User: The target is the TrpR like protein YerC/YecD, from the Parcubacteria group: MPRSKPQHMSLQERNKLLEEFWITLALLKNKNSIRNFLKDLLSETEAVMLARRLKIAELIHAGWSYDKIERKMHTSPATIASVHAWLDGGFGGYLESIMKLKEWKRERDRRGGADTKN

The starting nanobody is: QVQLQESGGGLVQPGGSLRLSCAASGRIGKILLMSWFRQAPGKEREFVAVALSSGSRTFYADSVQGRFTVSRDDAKNTVYLQMNSLKPEDTAVYYCAIITKGSSWGRYSYWGQGTQVTVSA

A model of the two together, with the target as the first chain:
């Protein structure tokens, strides 16, 4: 490869890449397809980090104190504050996701068997 | 595109006080959070204090709780750190950082260059 400076991606190029990525996620219609794609894309460490942030947002929304979240999630106050800031003032993605997950849990429990309390 | 300018550092004796300031300028967008970190020689950068825009809420590292106070002036896009009862272990370079919902998104969007605080007997 020729020796050159790192490539700068234009705003238009970045937006096109991101748009196709958002579309790809939307086109994966089920849990198994999303899981397979994300396992190909992310390391286990990266995936756990993303899942932890979603759980932190859920706990903040449920009214947990930072101290309680720190102990439960083994995470720093800096991380909790960052998630809190995006939950409250971001793009609404955390809140929408939390509410959809709450509805899924409610539907799961309605169909439930003997161990629905776990 | 966004610049953070820290000030107020210096040399102080144990038990003394300092007030740090960090002003954000440029095309800032909406600031969601303003925070202070510090890094002592040979150590990892550590969290000190944070002021969230929502609810005017603040949080502190255990090591500074009760001695340091973070506050914001949103009209000036400025965060302050009042440091009282300073100890030699508070000696570090202090950095401010912000999260902004502007031209980019993510965790901490911008960091200052730091201001030295030295507490020596």
């Amino acid at each position: 490869m020729p020796r050159s400076k790192p490539q700068h991606m234009s705003l238009q190029e970045r937006n096109k890449l991101l748009e196709e990525f958002w579309i790809t996620l939307a086109l994966l219609k089920n849990k198994n397809s999303i899981r397979n794609f994300l396992k190909d894309l992310l390391s286990e460490t990266e995936a756990v980090m993303l899942a932890r942030r979603l759980k932190i947002a859920e706990l903040i929304h449920a009214g947990w104190s930072y101290d309680k979240i720190e102990r439960k999630m083994h995470t720093s106050p800096a991380t909790i504050a960052s998630v809190h800031a995006w939950l409250d003032g971001g793009f609404g993605g955390y809140l929408e996701s939390i509410m959809k997950l709450k509805e899924w849990k409610r539907e799961r429990d309605r169909r439930g068997g003997a161990d629905t309390k776990n | 595109q966004v610049q953070l300018q820290e000030s107020g550092g210096g040399l102080v004796q144990p038990g003394g006080s300092l007030r740090l300031s960090c002003a954000a300028s440029g095309r800032i967008g909406k600031i969601l959070l303003m925070s202070w970190f510090r890094q002592a020689p040979g150590k990892e950068r550590e969290f000190v204090a944070v002021a969230l825009s929502s609810g005017s809420r603040t949080f502190y590292a255990d090591s500074v709780q009760g001695r340091f106070t973070v506050s914001r002036d949103d009209a000036k896009n400025t965060v302050y750190l009042q440091m009282n009862s300073l100890k030699p272990e508070d000696t570090a370079v202090y950095y401010c950082a912000i999260i902004t919902k502007g031209s980019s998104w993510g965790r901490y969007s911008y960091w200052g260059q730091g201001t030295q605080v030295t507490v020596s007997a």

Where does it sit?

Model: Mainly on the target's helical stretch from P77 to G89, plus Y66 and the loop residues G90 and F91. The binder's L32, L33, V50 and L52 cover a patch around target A81 and A85, framework F37 and F47 meet target A78, and CDR3 reaches target W86. Numbering is sequential along each chain, not an antibody scheme. All structures and outcomes here are computed predictions, not measurements.

User: Each step is compared with the baseline, the best design so far. What does L32P/F59I do?

Model: The modelled interface deteriorates sharply. The binder's L32, in CDR1, lay against target A85, W86 and G89, and its F59, in CDR2, against target Y66. Now no reliable pose emerges. Proline may distort CDR1, but either edit could be responsible.

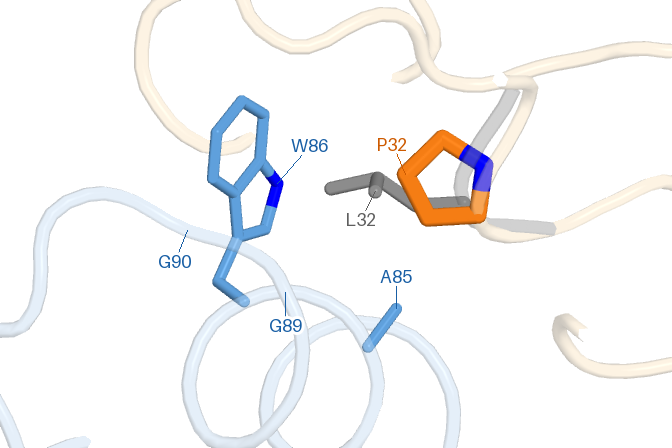
L32P, laid onto the earlier pose, with the old side chain gray, the new one orange and target A85, W86, G89 and G90 blue. Here and below, any dashes link polar atoms that lie close in one sampled model; the text goes by what most predictions agree on, which may be fewer bonds.

User: And L32I/S109N?

Model: It deteriorates, and the binder's placement is uncertain. Its S109, in CDR3, had no stable contact to lose, which casts suspicion on isoleucine's branching near the backbone at 32, though that edit is not isolated.

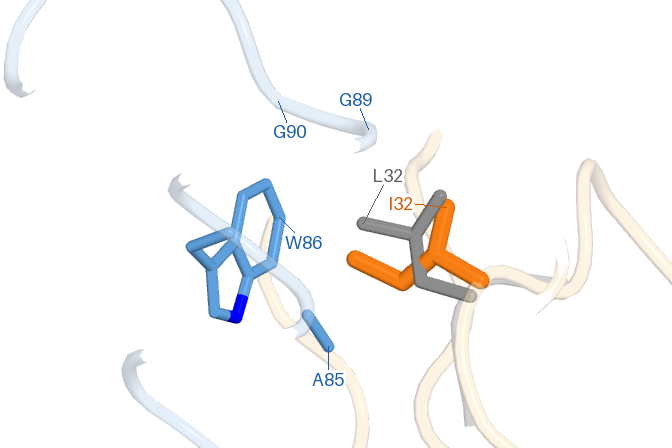
L32I beside target A85, W86, G89 and G90.

User: What about F59E alone?

Model: The modelled interface holds level, so the baseline stays. Glutamate rests on target Y66 as phenylalanine did, suggesting that a ring is unnecessary. Elsewhere, the binder's G106 backbone gains a hydrogen bond to target S82, while its W105 leaves target W86.

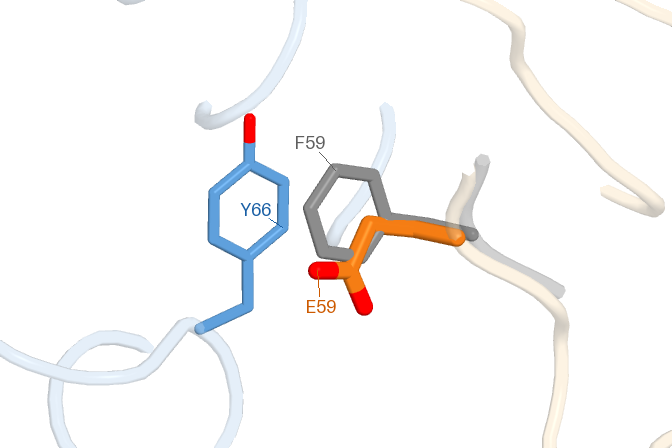
F59E next to target Y66.

User: How does I99E/S104Y fare?

Model: The modelled interface improves, and both CDR3 edits enter the baseline. Where I99 only packed against target S82 and W86, glutamate hydrogen-bonds to both, suiting serine's hydroxyl and tryptophan's ring NH. Y104 reaches target N15, whereas serine had no steady partner. The binder's R107 also bonds to target S82 and lies against W86, which the binder's W105 leaves. The new bonds plausibly help, but neither edit can take sole credit.

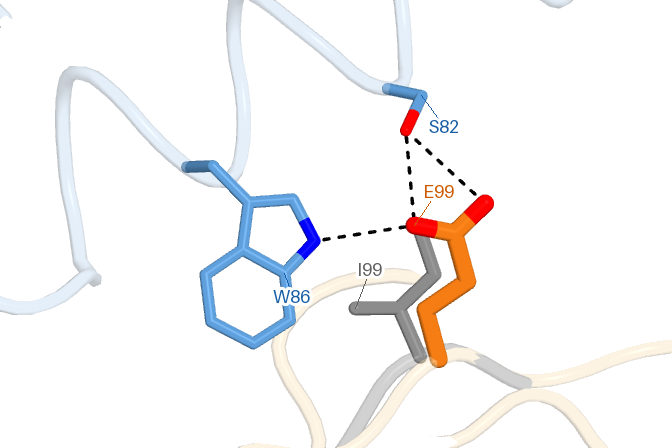
I99E with target S82 and W86.

User: What happens with L52I?

Model: Little changes, and leucine stays. In CDR2, isoleucine keeps the contacts with target H84 and A85 and adds A81, while the binder's L33 picks up target S82. Either hydrophobic shape seems to fit.

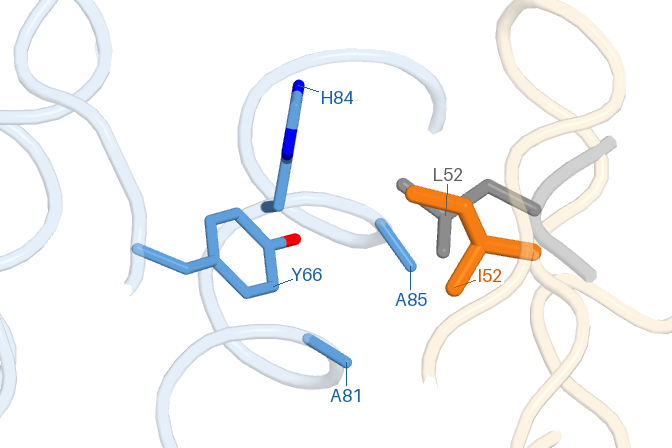
L52I among target Y66, A81, H84 and A85.

User: And L32Y?

Model: A steep deterioration follows, with no dependable pose. This single edit shows that the binder's position 32 is sensitive. Leucine probably fits against target A85, W86 and G89 in a way that a long, rigid ring cannot.

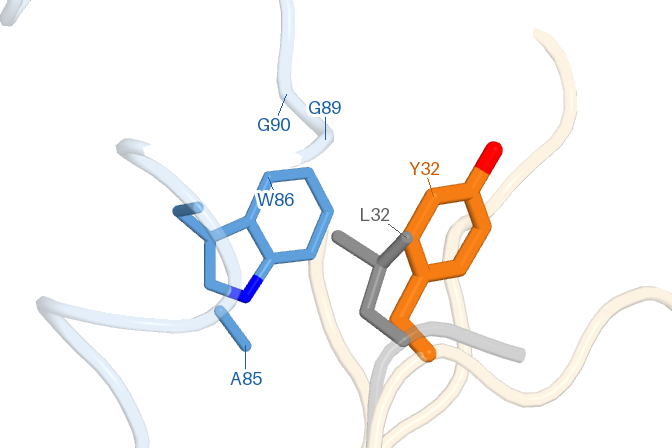
L32Y beside target A85, W86, G89 and G90.

User: What does S54D/R57K do?

Model: The modelled interface is essentially unchanged, and neither CDR2 edit is kept. S54 hydrogen-bonded to target D88, but aspartate, sharing that residue's charge, makes no lasting contact. Lysine forms a salt bridge to target D88, whereas R57 lay against target H84. The loss and gain may cancel.

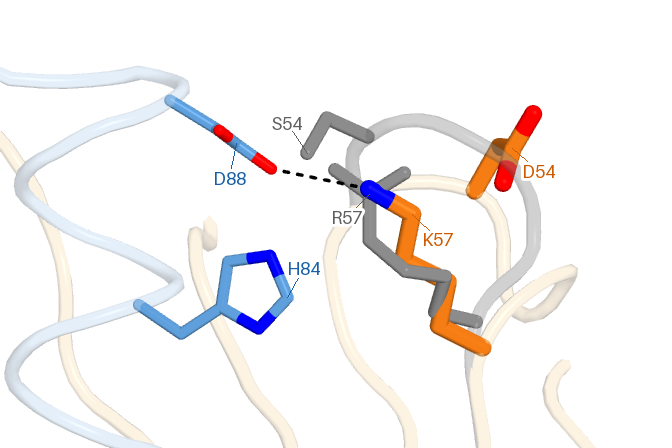
S54D/R57K near target H84 and D88.

User: How about L32W/W105I?

Model: It deteriorates badly. The binder's L32 covered target A85, W86 and G89, and its W105 covered target L18 and W22, but the variant cannot be placed with confidence. Bulk at 32 is a likely cause, given L32Y, although the edits are not separated.

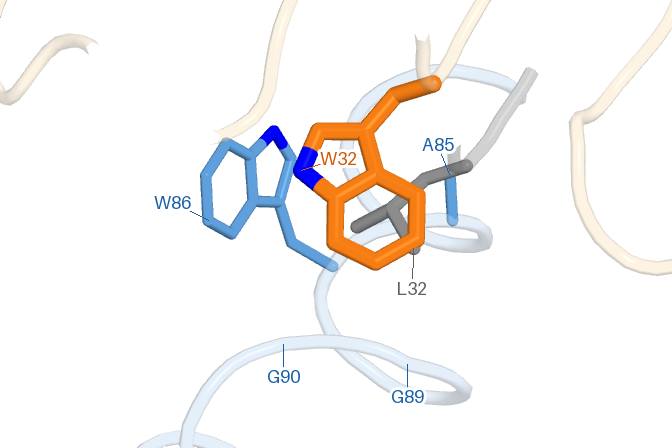
L32W against target A85, W86, G89 and G90.

User: And W105G?

Model: This improves the modelled interface and joins the baseline. Glycine gives up tryptophan's contacts with target L18 and W22 and only grazes target F91, and the binder's Y104 leaves target N15. In exchange, the binder's L52 meets target A81 and its E99 packs against target W86. Shedding the ring may let the binder settle better on the main helix.

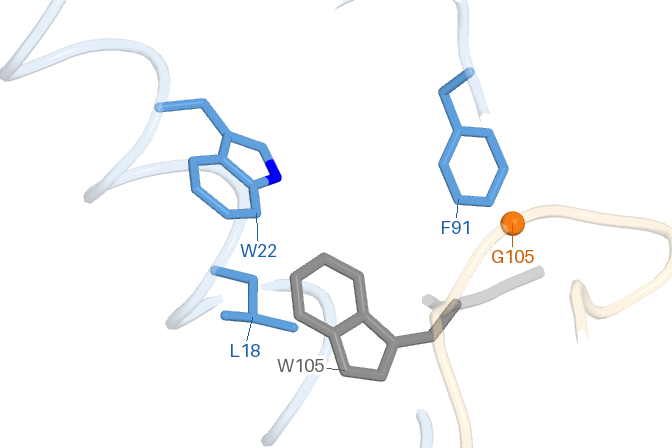
W105G with target L18, W22 and F91.

User: What comes of F59E/T100V?

Model: The modelled interface improves, and both edits carry forward. E59 still rests on target Y66, and V100 in CDR3 just brushes target W86, as threonine did. The binder's L33 gains target A81 and its R57 gains target Y66, while its K101 loses a hydrogen bond to the target's G89 backbone. F59E was neutral on an earlier baseline, so valine or the combination may matter, but the contacts do not settle it.

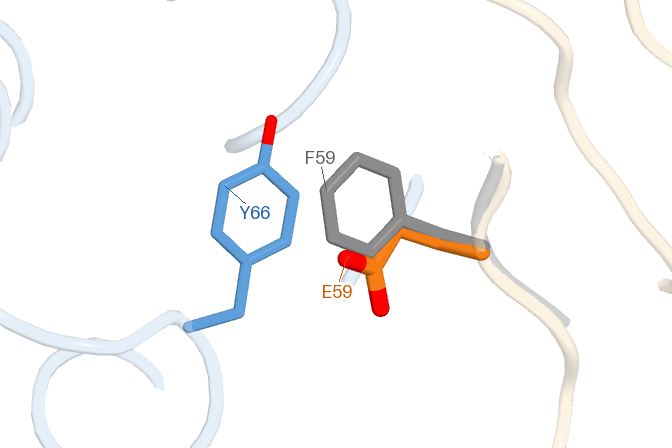
F59E alongside target Y66.

User: What about R57H/G106K?

Model: The result is a deterioration, so both are dropped. Histidine keeps target Y66 and adds H84, but lysine in CDR3 loses glycine's light touch on target W86 and F91. The binder's L32 also slips off target A85, and its E99 stops packing on target W86. Replacing a flexible glycine may disturb the loop.

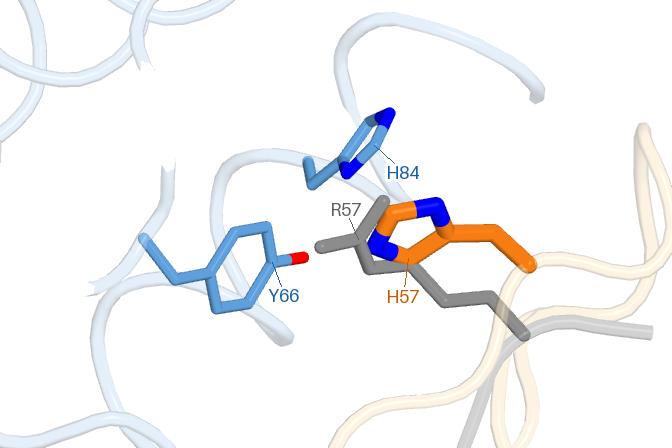
R57H near target Y66 and H84.

User: And G105F/R107K?

Model: The modelled interface deteriorates, and the pose moves. Phenylalanine reaches target R53 and W86, where glycine skimmed target F91. Lysine bonds to target T79, abandoning arginine's hold on target S82 and W86. The binder's L33 loses target S82, and its D62 approaches the like-charged target D67. New contacts, including the binder's Y104 on target L18 and W22, apparently do not compensate.

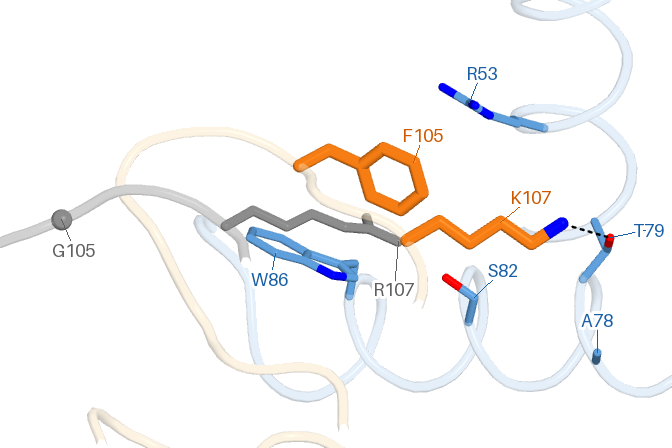
G105F/R107K, with the old binder laid onto the new pose, near target R53, A78, T79, S82 and W86.

User: What does L32W/Y108L give?

Model: A large deterioration. Tryptophan retains target W86 and G89 but loses A85, and leucine in CDR3 gives up tyrosine's faint contact with target R14. The binder's L33 leaves target A81, its E99 no longer packs on target W86, and its R107 nears the like-charged target R53. The large ring may pry the binder off the helix.

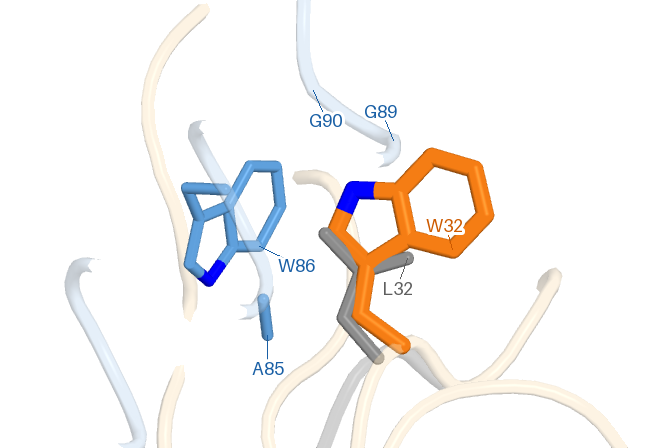
L32W near target A85, W86, G89 and G90.

User: How does E99I/R107A turn out?

Model: Here the modelled interface deteriorates heavily. Isoleucine touches target S82 and W86 but cannot hydrogen-bond, and alanine loses arginine's contacts with both. The binder's L33 also loses target S82, and its K101 loses target W86. This suggests the polar pair matters, without showing which member matters more.

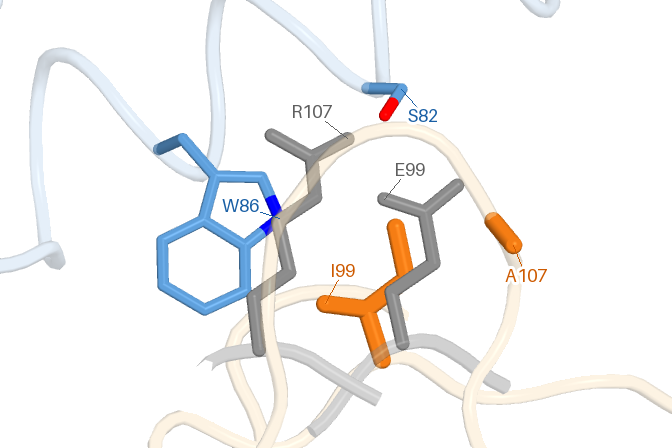
E99I/R107A with target S82 and W86.

User: And L32F/L52N?

Model: It deteriorates severely, with a shifted pose. Phenylalanine keeps leucine's target partners, but polar asparagine loses target A81, H84 and A85, a largely nonpolar patch. The binder's R107 lets go of target S82 and W86, and its D62 nears target D67. Either edit could drive the shift.

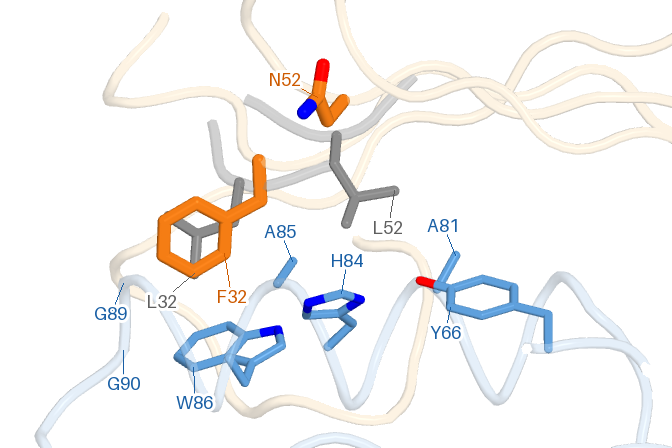
L32F/L52N among target Y66, A81, H84, A85, W86, G89 and G90.

User: What about L33Y/R107G?

Model: The modelled interface deteriorates greatly, leaving no trustworthy pose. The binder's L33, in CDR1, sat on target A81, S82 and A85, where tyrosine may be too large. Glycine also removes the side chain that held target S82 and W86.

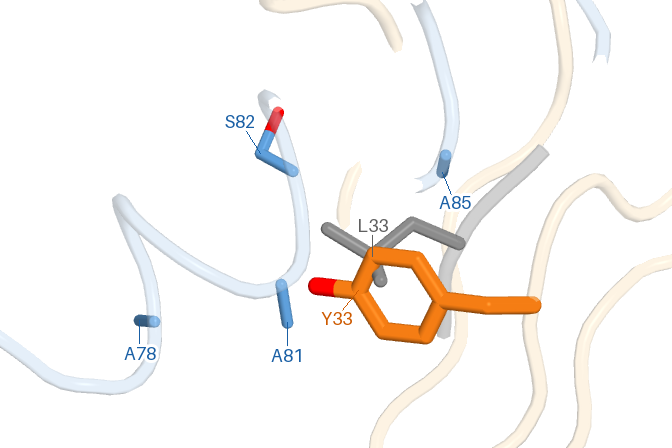
L33Y beside target A78, A81, S82 and A85.

User: Which design is best overall?

Model: The one carrying F59E/I99E/T100V/S104Y/W105G, whose modelled interface is confident and greatly improved over the start: QVQLQESGGGLVQPGGSLRLSCAASGRIGKILLMSWFRQAPGKEREFVAVALSSGSRTEYADSVQGRFTVSRDDAKNTVYLQMNSLKPEDTAVYYCAIEVKGSYGGRYSYWGQGTQVTVSA

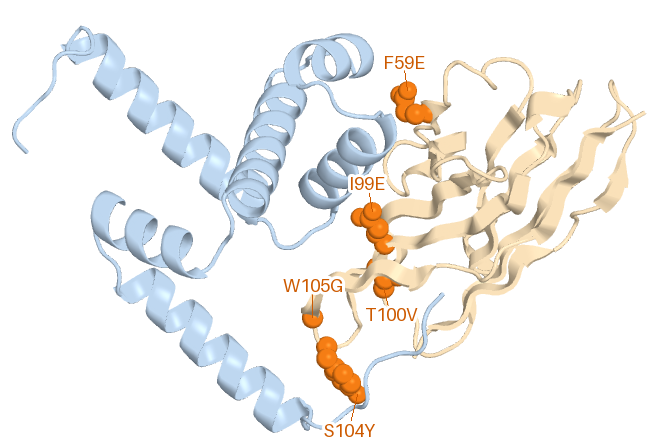
The whole final complex, with the target pale blue, the binder pale orange and the side chains that differ from the start as orange spheres.

User: So what does this target want from a binder?

Model: The predictions favor medium-sized hydrophobic side chains over the target's A81 and A85 patch: leucine at binder positions 32 and 33, and leucine or isoleucine at 52, supported by V50, with F37 and F47 on target A78. They favor polar partners for target S82 and W86, supplied by the binder's E99 and R107, with its K101 lying across target W86 and F91 and bonding to the G90 backbone. Glycine is preferred to tryptophan at binder position 105. The CDR2 edge is more forgiving, accepting phenylalanine or glutamate at 59 against target Y66, and either S54 or K57 as a partner for target D88.

They disfavor replacing the binder's L32, most clearly with tyrosine. On evidence from paired edits only, they also argue against a ring at binder position 33, asparagine at 52, lysine at 106 and giving up R107.